Researcher: The target is a YchJ-like middle NTF2-like domain-containing protein from Bacteroidota, possibly a single domain of it: MNCYCGSLKPYKNCCEIAHNQLAQVKTAEQLMRSRYSAFVLANGDYLMESHHSSTRPIKEKKAITNWAKSVQWIKLEVLETSKGKEQDNEGTVTFNAYFYENGNVEVIHEKSAFIKENNTWKYLGYSK

The starting binder is a nanobody of 121 residues: EVKLVESGGGLVQPGGSLRLSCAASGRINGVGPMGWYRQTPGKQRDLVAGIGSLGSTNYGDSVKGRFTISRDNTKNTVYLQMNSLKPEDTAVYYCAARVFLSFGSPPERYWGQGTQVTVSS

Co-folded model of the target and the binder:
């Protein structure tokens, strides 16, 4: 089956690689796609591990996981990236994440900031 | 701090019209579903109308055909056009919104302080 993130690769050749070993993620976009797939799978452990330690919401892990289970994810649409390549130490990814919640199609739109921590890409938060 | 501010309530005769608005402000990354609820003393808040991020709408049975919900995402504002008002529409109307502070945290639901709508001869 194709990966949840919309890359047209099988999950096992795409986000599962990241889910098994975060250090294999080479770009901010790859990290964003892997985190979206983790929301689809309600993989709370990966969401914590892939979140920068300074902003990681450890106390909200269960609430985030439960919310992710409570919606029906539709698709990820990556709109724009800035920096975030393998040689970079920071970058942004702008995206739409679509889901059904309570009978409505909803969208989360965010420009996400990513930064390396111990040479590993991490989600920092939204960027303005 | 996220705030929802309602306006547009007041006194109107039966058959009249009012337009409510509610603006979300503060440190907001995005606003998801928005809606209007109403409450009379001693009763629960009832859904009047809801609107999703992409414009899908739903209405309470008693207001279908008379009320129209809409939103302006550039202003994070939701509107309720209330036509053919009846005395039974008298209530405090509350704005509600689900706010996404970041994709890394659970979304939160916020309520406004309410605006009084009175339909009386």
């Amino acid at each position: 089956m194709n990966c949840y993130c919309g890359s047209l690769k099988p999950y096992k050749n795409c986000c599962e690689i990241a889910h098994n070993q975060l250090a294999q993620v080479k770009t901010a976009e790859q990290l964003m796609r892997s985190r979206y797939s983790a929301f689809v799978l309600a993989n709370g452990d990966y969401l914590m591990e892939s979140h920068h330690s300074s902003t990681r919401p450890i106390k909200e892990k269960k609430a985030i996981t439960n919310w992710a289970k409570s919606v029906q994810w539709i698709k990820l649409e990556v709109l724009e990236t800035s920096k975030g390549k393998e040689q970079d130490n920071e970058g942004t990814v702008t995206f739409n994440a679509y889901f059904y919640e309570n009978g409505n199609v909803e969208v989360i739109h965010e420009k996400s900031a990513f930064i390396k921590e111990n040479n590993t890409w991490k989600y920092l938060g939204y960027s303005k | 701090e996220v705030k929802l501010v309602e306006s547009g309530g007041g006194l109107v005769q039966p058959g009249g019209s009012l337009r409510l608005s509610c603006a979300a402000s503060g440190r907001i990354n995005g606003v998801g579903p928005m809606g209007w609820y109403r409450q009379t003393p001693g009763k629960q808040r009832d859904l009047v109308a809801g609107i999703g991020s992409l414009g899908s709408t739903n209405y309470g049975d008693s207001v279908k055909g008379r009320f129209t919900i809409s939103r302006d995402n550039t202003k994070n504002t939701v509107y309720l056009q209330m036509n053919s008002l009846k005395p039974e529409d008298t209530a405090v109307y509350y704005c509600a919104a689900r706010v996404f502070l970041s994709f890394g945290s659970p979304p939160e639901r916020y309520w406004g302080q309410g605006t009084q709508v009175t339909v009386s001869s």

What does the site look like?

Modeller: Numbering runs sequentially along each chain, without an antibody scheme. CDR1 reaches the target's E106, E110 and Y126, while CDR2 lies along the strand from N104 to V107. In CDR3, the binder's F103 sits among the target's M32, F39, W73, F95, A97 and I108, and two prolines rest by the helix carrying A63, I64 and W67. All structures and binding effects here come from computation, not measurement.

Researcher: Explain what the replacement S56G does to the nanobody's binding.

Modeller: It leaves predicted binding about unchanged. This CDR2 serine hydrogen-bonds to the target's N104, which glycine only grazes, so that bond seems to contribute little. The starting design remains the reference, meaning the best design so far, on which each candidate is built.

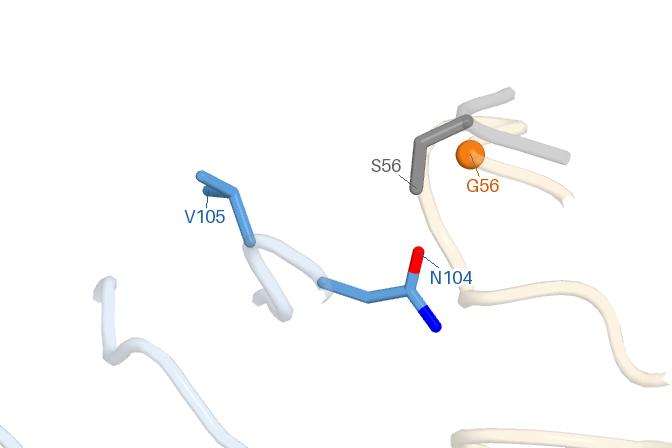
S56G beside target N104 and V105, with the old side chain in gray, the replacement in orange and target residues in blue. Dashes in these pictures mark polar contacts in a single prediction; the text goes by what most predictions agree on, which may be fewer bonds.

Researcher: Assume N29W is introduced. Is binding predicted to drop?

Modeller: Yes, it is predicted to drop. In CDR1, N29 hydrogen-bonds to the target's E110 and lies against Y126. The tryptophan candidate cannot be placed reliably, so it is only an inference that a large ring fits poorly where a small amide sits.

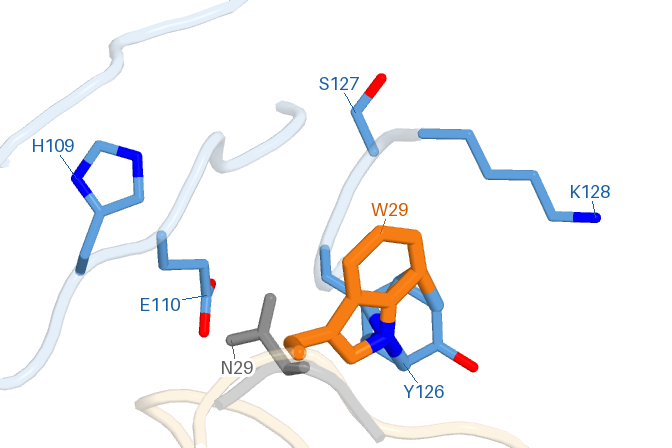
N29W with target H109, E110 and Y126.

Researcher: Where does N58D land relative to the reference?

Modeller: On par in predicted binding. The CDR2 asparagine only brushes the target's N104, and aspartate makes no consistent contact. A position this peripheral probably leaves the new negative charge little to interact with.

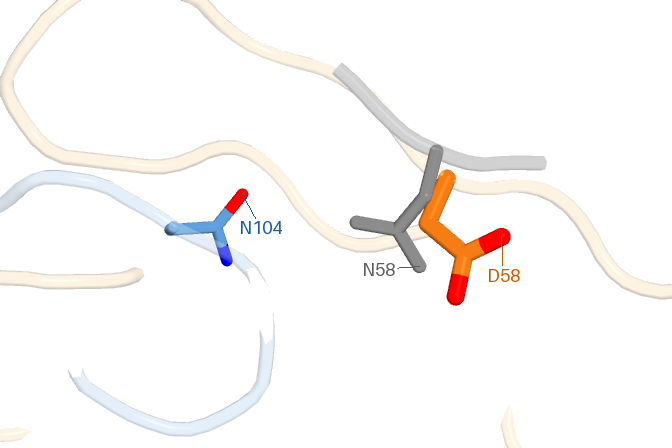
N58D with target N104.

Researcher: Explain what S53R does to binding.

Modeller: Modelled binding stays about level, so serine is retained. Both residues bond to the target's E106 through their backbone. Arginine gives up serine's side-chain hydrogen bond to E106 but leans on the target's V107, and the binder's F100 gains contact with the target's W67. These changes may offset one another.

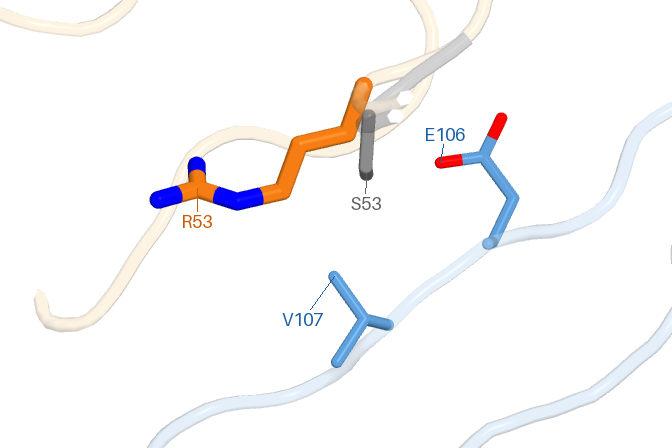
S53R with target E106 and V107.

Researcher: Suppose P106W goes into CDR3. Is binding expected to fall?

Modeller: Yes, it is expected to fall. Proline rests against the target's E60, A63 and I64. Tryptophan keeps the latter two and trades E60 for W67. Despite that aromatic contact, its bulk may be awkward against the helix.

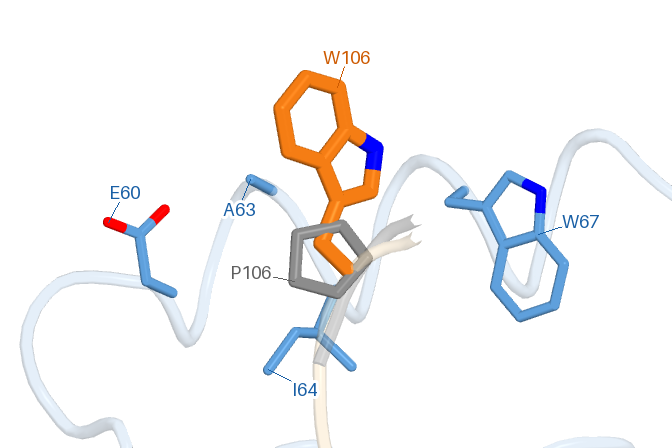
P106W with target E60, A63, I64 and W67.

Researcher: Where does the G104M candidate land?

Modeller: Below the reference in predicted binding. G104 follows F103 in CDR3 and lightly touches the target's R35, H51, P57, I64 and Y123. No trustworthy pose emerges with methionine. Glycine needs minimal room and allows unusual backbone angles, and either property could matter here.

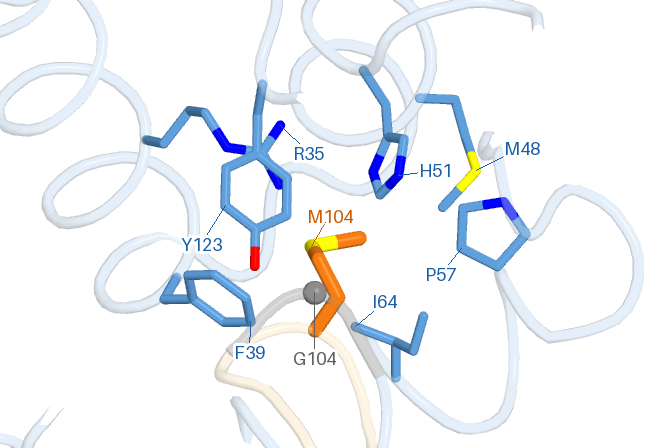
G104M with target R35, H51, P57, I64 and Y123.

Researcher: What does G104L do to binding?

Modeller: It severely impairs predicted binding. Again the pose is uncertain, so there are no dependable contacts to compare with glycine's light ones. Leucine is branched and less adaptable than methionine, which would make a cramped turn hard to accommodate.

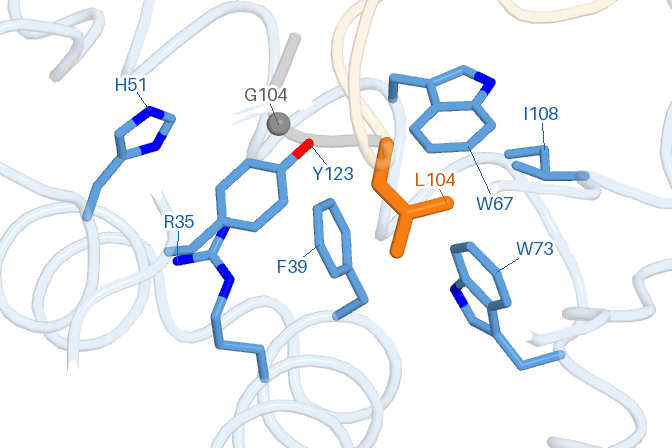
G104L laid onto the earlier design's pose, with target R35, F39, H51 and Y123.

Researcher: Assume G52S is introduced. Is binding predicted to drop?

Modeller: No, it is predicted to rise, and this candidate becomes the reference. Glycine in CDR2 only skims the target's E106, whereas serine settles against N104. A small side chain plausibly fills spare room beside the target strand, and may also steady the loop.

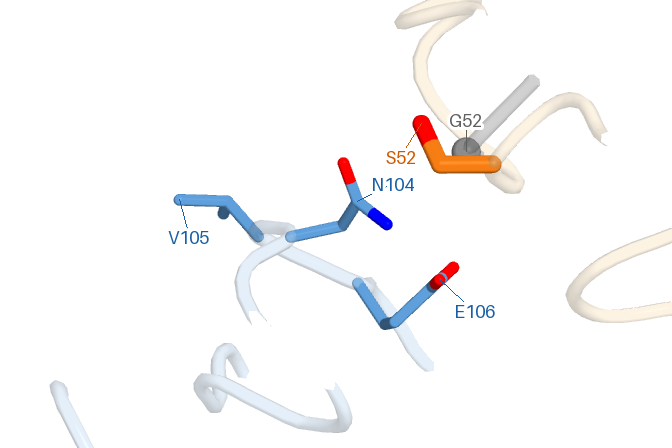
G52S with target N104, V105 and E106.

Researcher: Where does S53H land against that reference?

Modeller: Below it, by prediction. Here the binder's S53 side chain hydrogen-bonds to the target's E106 and the backbone of V107. Histidine loses both bonds, keeping the backbone link to E106 and resting against V107. Arginine makes similar contacts without a penalty, but in the starting design, which has no V107 bond to lose. That difference may explain the contrast.

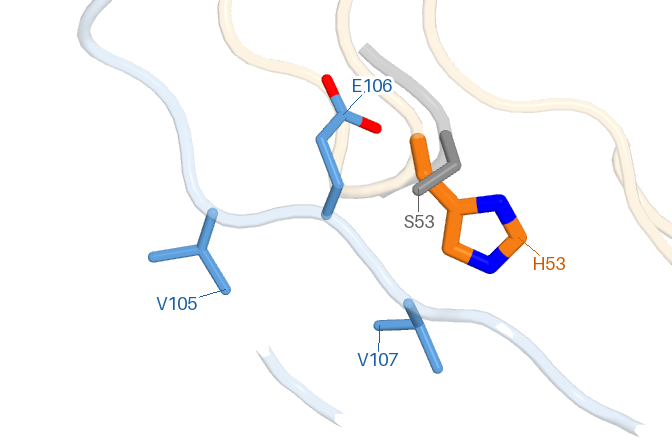
S53H with target V105, E106 and V107.

Researcher: Explain what F100Y does to binding.

Modeller: It enhances computed binding and is carried forward with G52S. This CDR3 phenylalanine lies against the target's F99 and I108, while tyrosine keeps only I108. The added hydroxyl makes the ring's tip more polar but shows no new hydrogen bond, so the contacts do not explain the gain.

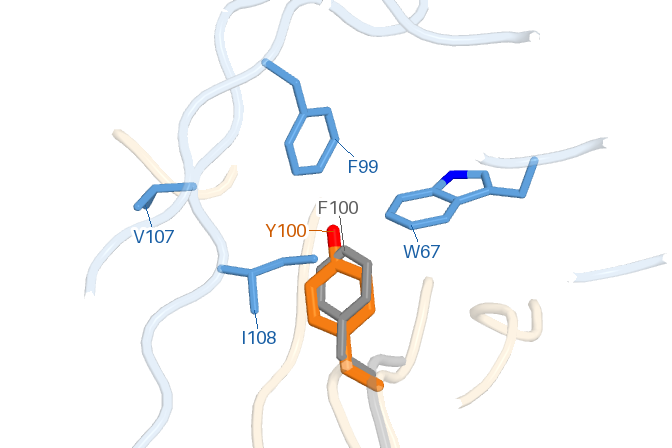
F100Y with target W67, F99, V107 and I108.

Researcher: Suppose I28F is added. Is binding expected to weaken?

Modeller: No, it is expected to strengthen greatly, and F28 joins the reference. Either residue at this CDR1 position bonds through its backbone to the target's Y126. Elsewhere, the binder's R98 loses its close packing with the target's E101, though their salt bridge remains. Neither observation accounts for the gain; perhaps the aromatic ring helps shape CDR1.

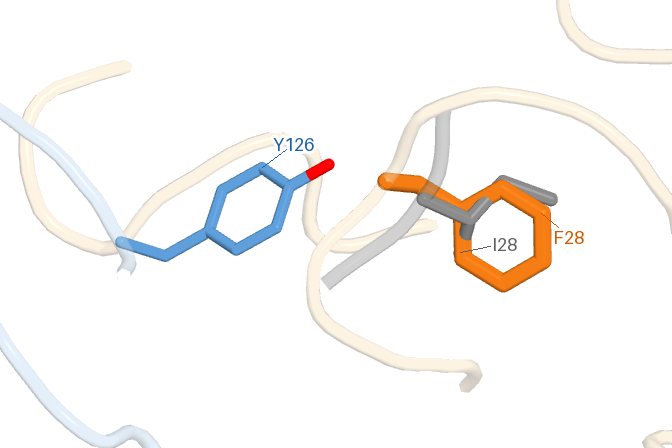
I28F with target Y126.

Researcher: Where does R27W land, next door?

Modeller: Far below the reference in modelled binding. Arginine and tryptophan alike make only glancing contact with the target's Y126. Over in CDR3, however, F103 loses a backbone hydrogen bond that the reference makes to the target's Y123. Exchanging a flexible, charged side chain for a bulky ring may shift how the nanobody sits.

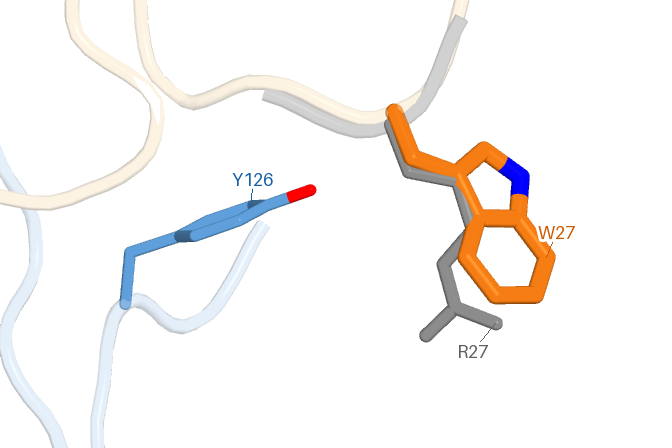
R27W with target Y126.

Researcher: What does G104V do to binding?

Modeller: It sharply impairs predicted binding. Valine presses against the target's H51 and Y123, which glycine only grazes. The binder's Y100 gains contact with target F99 and a hydrogen bond to E101, and the binder's S102 bonds to target E110. But the binder's F103 loses its backbone bonds to target E110 and Y123, and its P106 leaves target I64. The loop apparently rearranges to admit valine, at a cost the new contacts cannot repay.

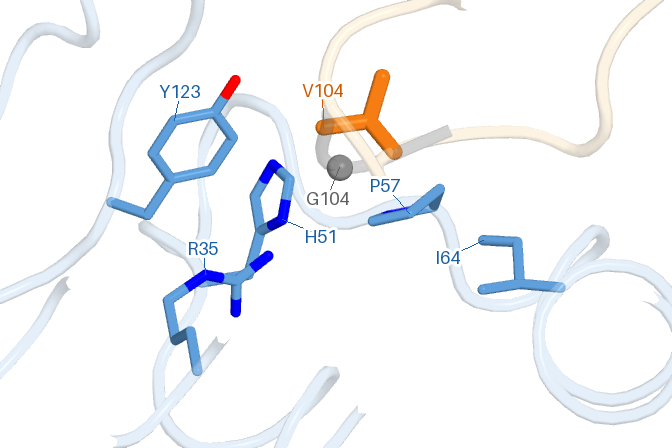
G104V with target R35, H51, P57, I64 and Y123.

Researcher: Assume P106L is introduced. Is binding predicted to drop?

Modeller: No, it is predicted to stay about level, and proline remains. Leucine keeps contact with the target's A63 and I64 and lets go of E60. Since tryptophan also loses E60, its penalty more likely reflects size or shape. A modest aliphatic side chain seems sufficient for this nonpolar patch.

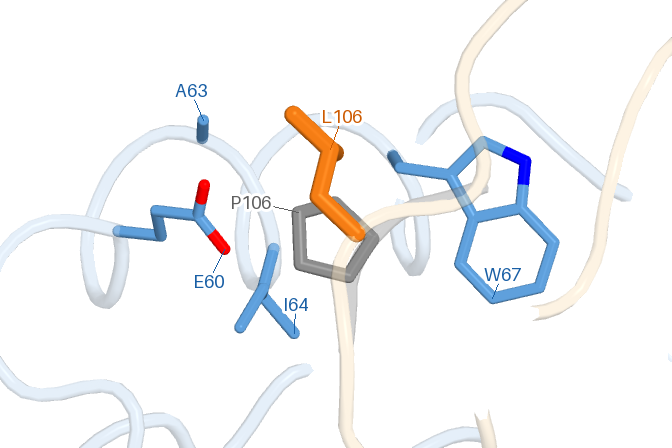
P106L with target E60, A63, I64 and W67.

Researcher: Where does G104M land when made in the current reference?

Modeller: Far below it in computed binding. This time there is a pose to interpret: in place of glycine's light touches, methionine nestles among the target's F39, L47, H51, I64 and Y123. The binder's Y100 gains target F99, and its P106 trades target E60 for W67. As with valine, the binder's F103 loses its backbone bond to target Y123, suggesting that loop geometry matters more here than added hydrophobic contact.

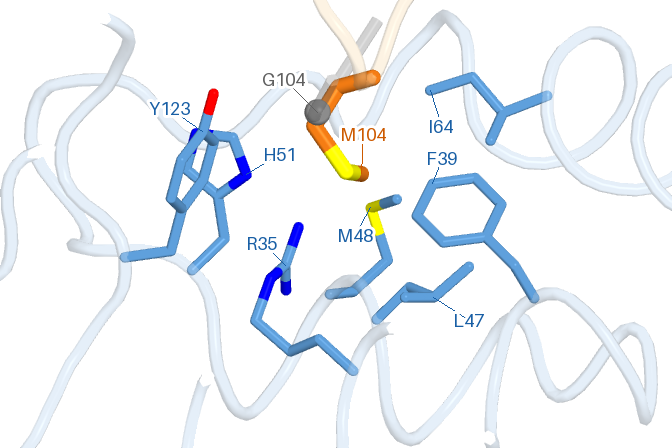
G104M with target F39, L47, H51, I64 and Y123.

Researcher: Explain what N29F does to binding.

Modeller: It greatly impairs modelled binding. In this reference, N29 hydrogen-bonds to the backbone of the target's H109 and lies against E110 and Y126. The candidate's placement is unreliable, but a phenyl ring cannot supply that bond. Together with N29W, this suggests a spot suited to a compact polar group.

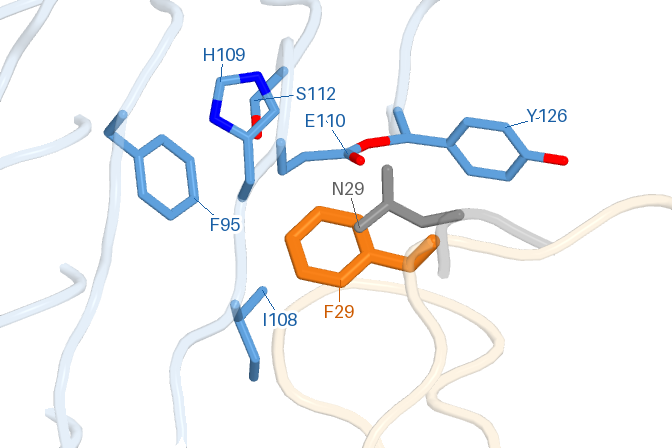
N29F with target H109, E110 and Y126.

Researcher: Suppose R98W is introduced. Is binding expected to fall?

Modeller: No, it is expected to hold roughly steady, and the reference keeps arginine. R98 in CDR3 forms a salt bridge with the target's E101, while tryptophan finds no lasting contact. The bridge may be worth little, as often happens when water competes for both charges.

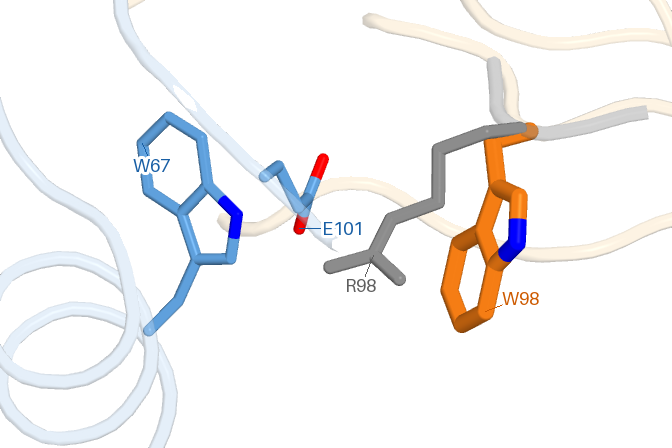
R98W with target W67 and E101.

Researcher: Which candidate ranks highest overall?

Modeller: The one carrying I28F, G52S and F100Y. Its interface is confidently modelled, and its predicted binding is far better than the starting design's. Its sequence is: EVKLVESGGGLVQPGGSLRLSCAASGRFNGVGPMGWYRQTPGKQRDLVAGISSLGSTNYGDSVKGRFTISRDNTKNTVYLQMNSLKPEDTAVYYCAARVYLSFGSPPERYWGQGTQVTVSS

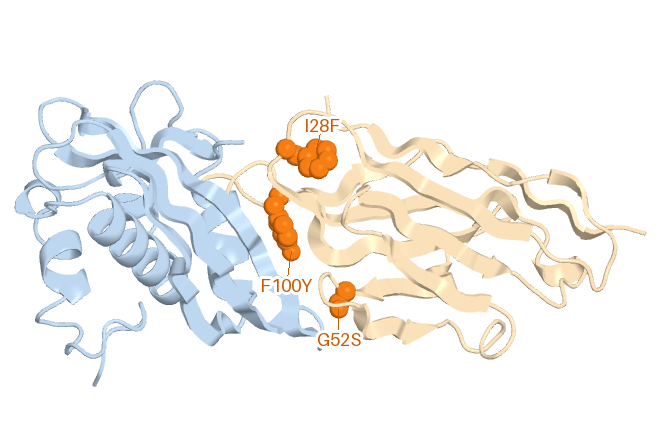
The whole final complex, with the target in pale blue, the binder in pale orange and the side chains that differ from the start as orange spheres.

Researcher: What does this target want from a binder?

Modeller: The predictions favor a CDR3 that seats F103 in the target's hydrophobic cluster, with its backbone bonded to target E110 and Y123, although no replacement tests F103 itself. Around it, the binder does best with glycine at 104, tyrosine at 100, and proline or leucine at 106, while P107 rests on the target's W67.

Along the target strand, they favor small polar side chains in CDR2, with serines at 52 and 53, beside L54 on the target's V105 and V107. In CDR1 they favor phenylalanine at 28, for reasons the contacts leave open, flanked by arginine at 27 and a hydrogen-bonding asparagine at 29. Binder positions 56, 58 and 98 each tolerate the replacement tried.

The predictions argue against large aromatics at binder position 29, tryptophan at 27 or 106, histidine at 53, and valine, leucine or methionine at 104, even where these add contacts with the target.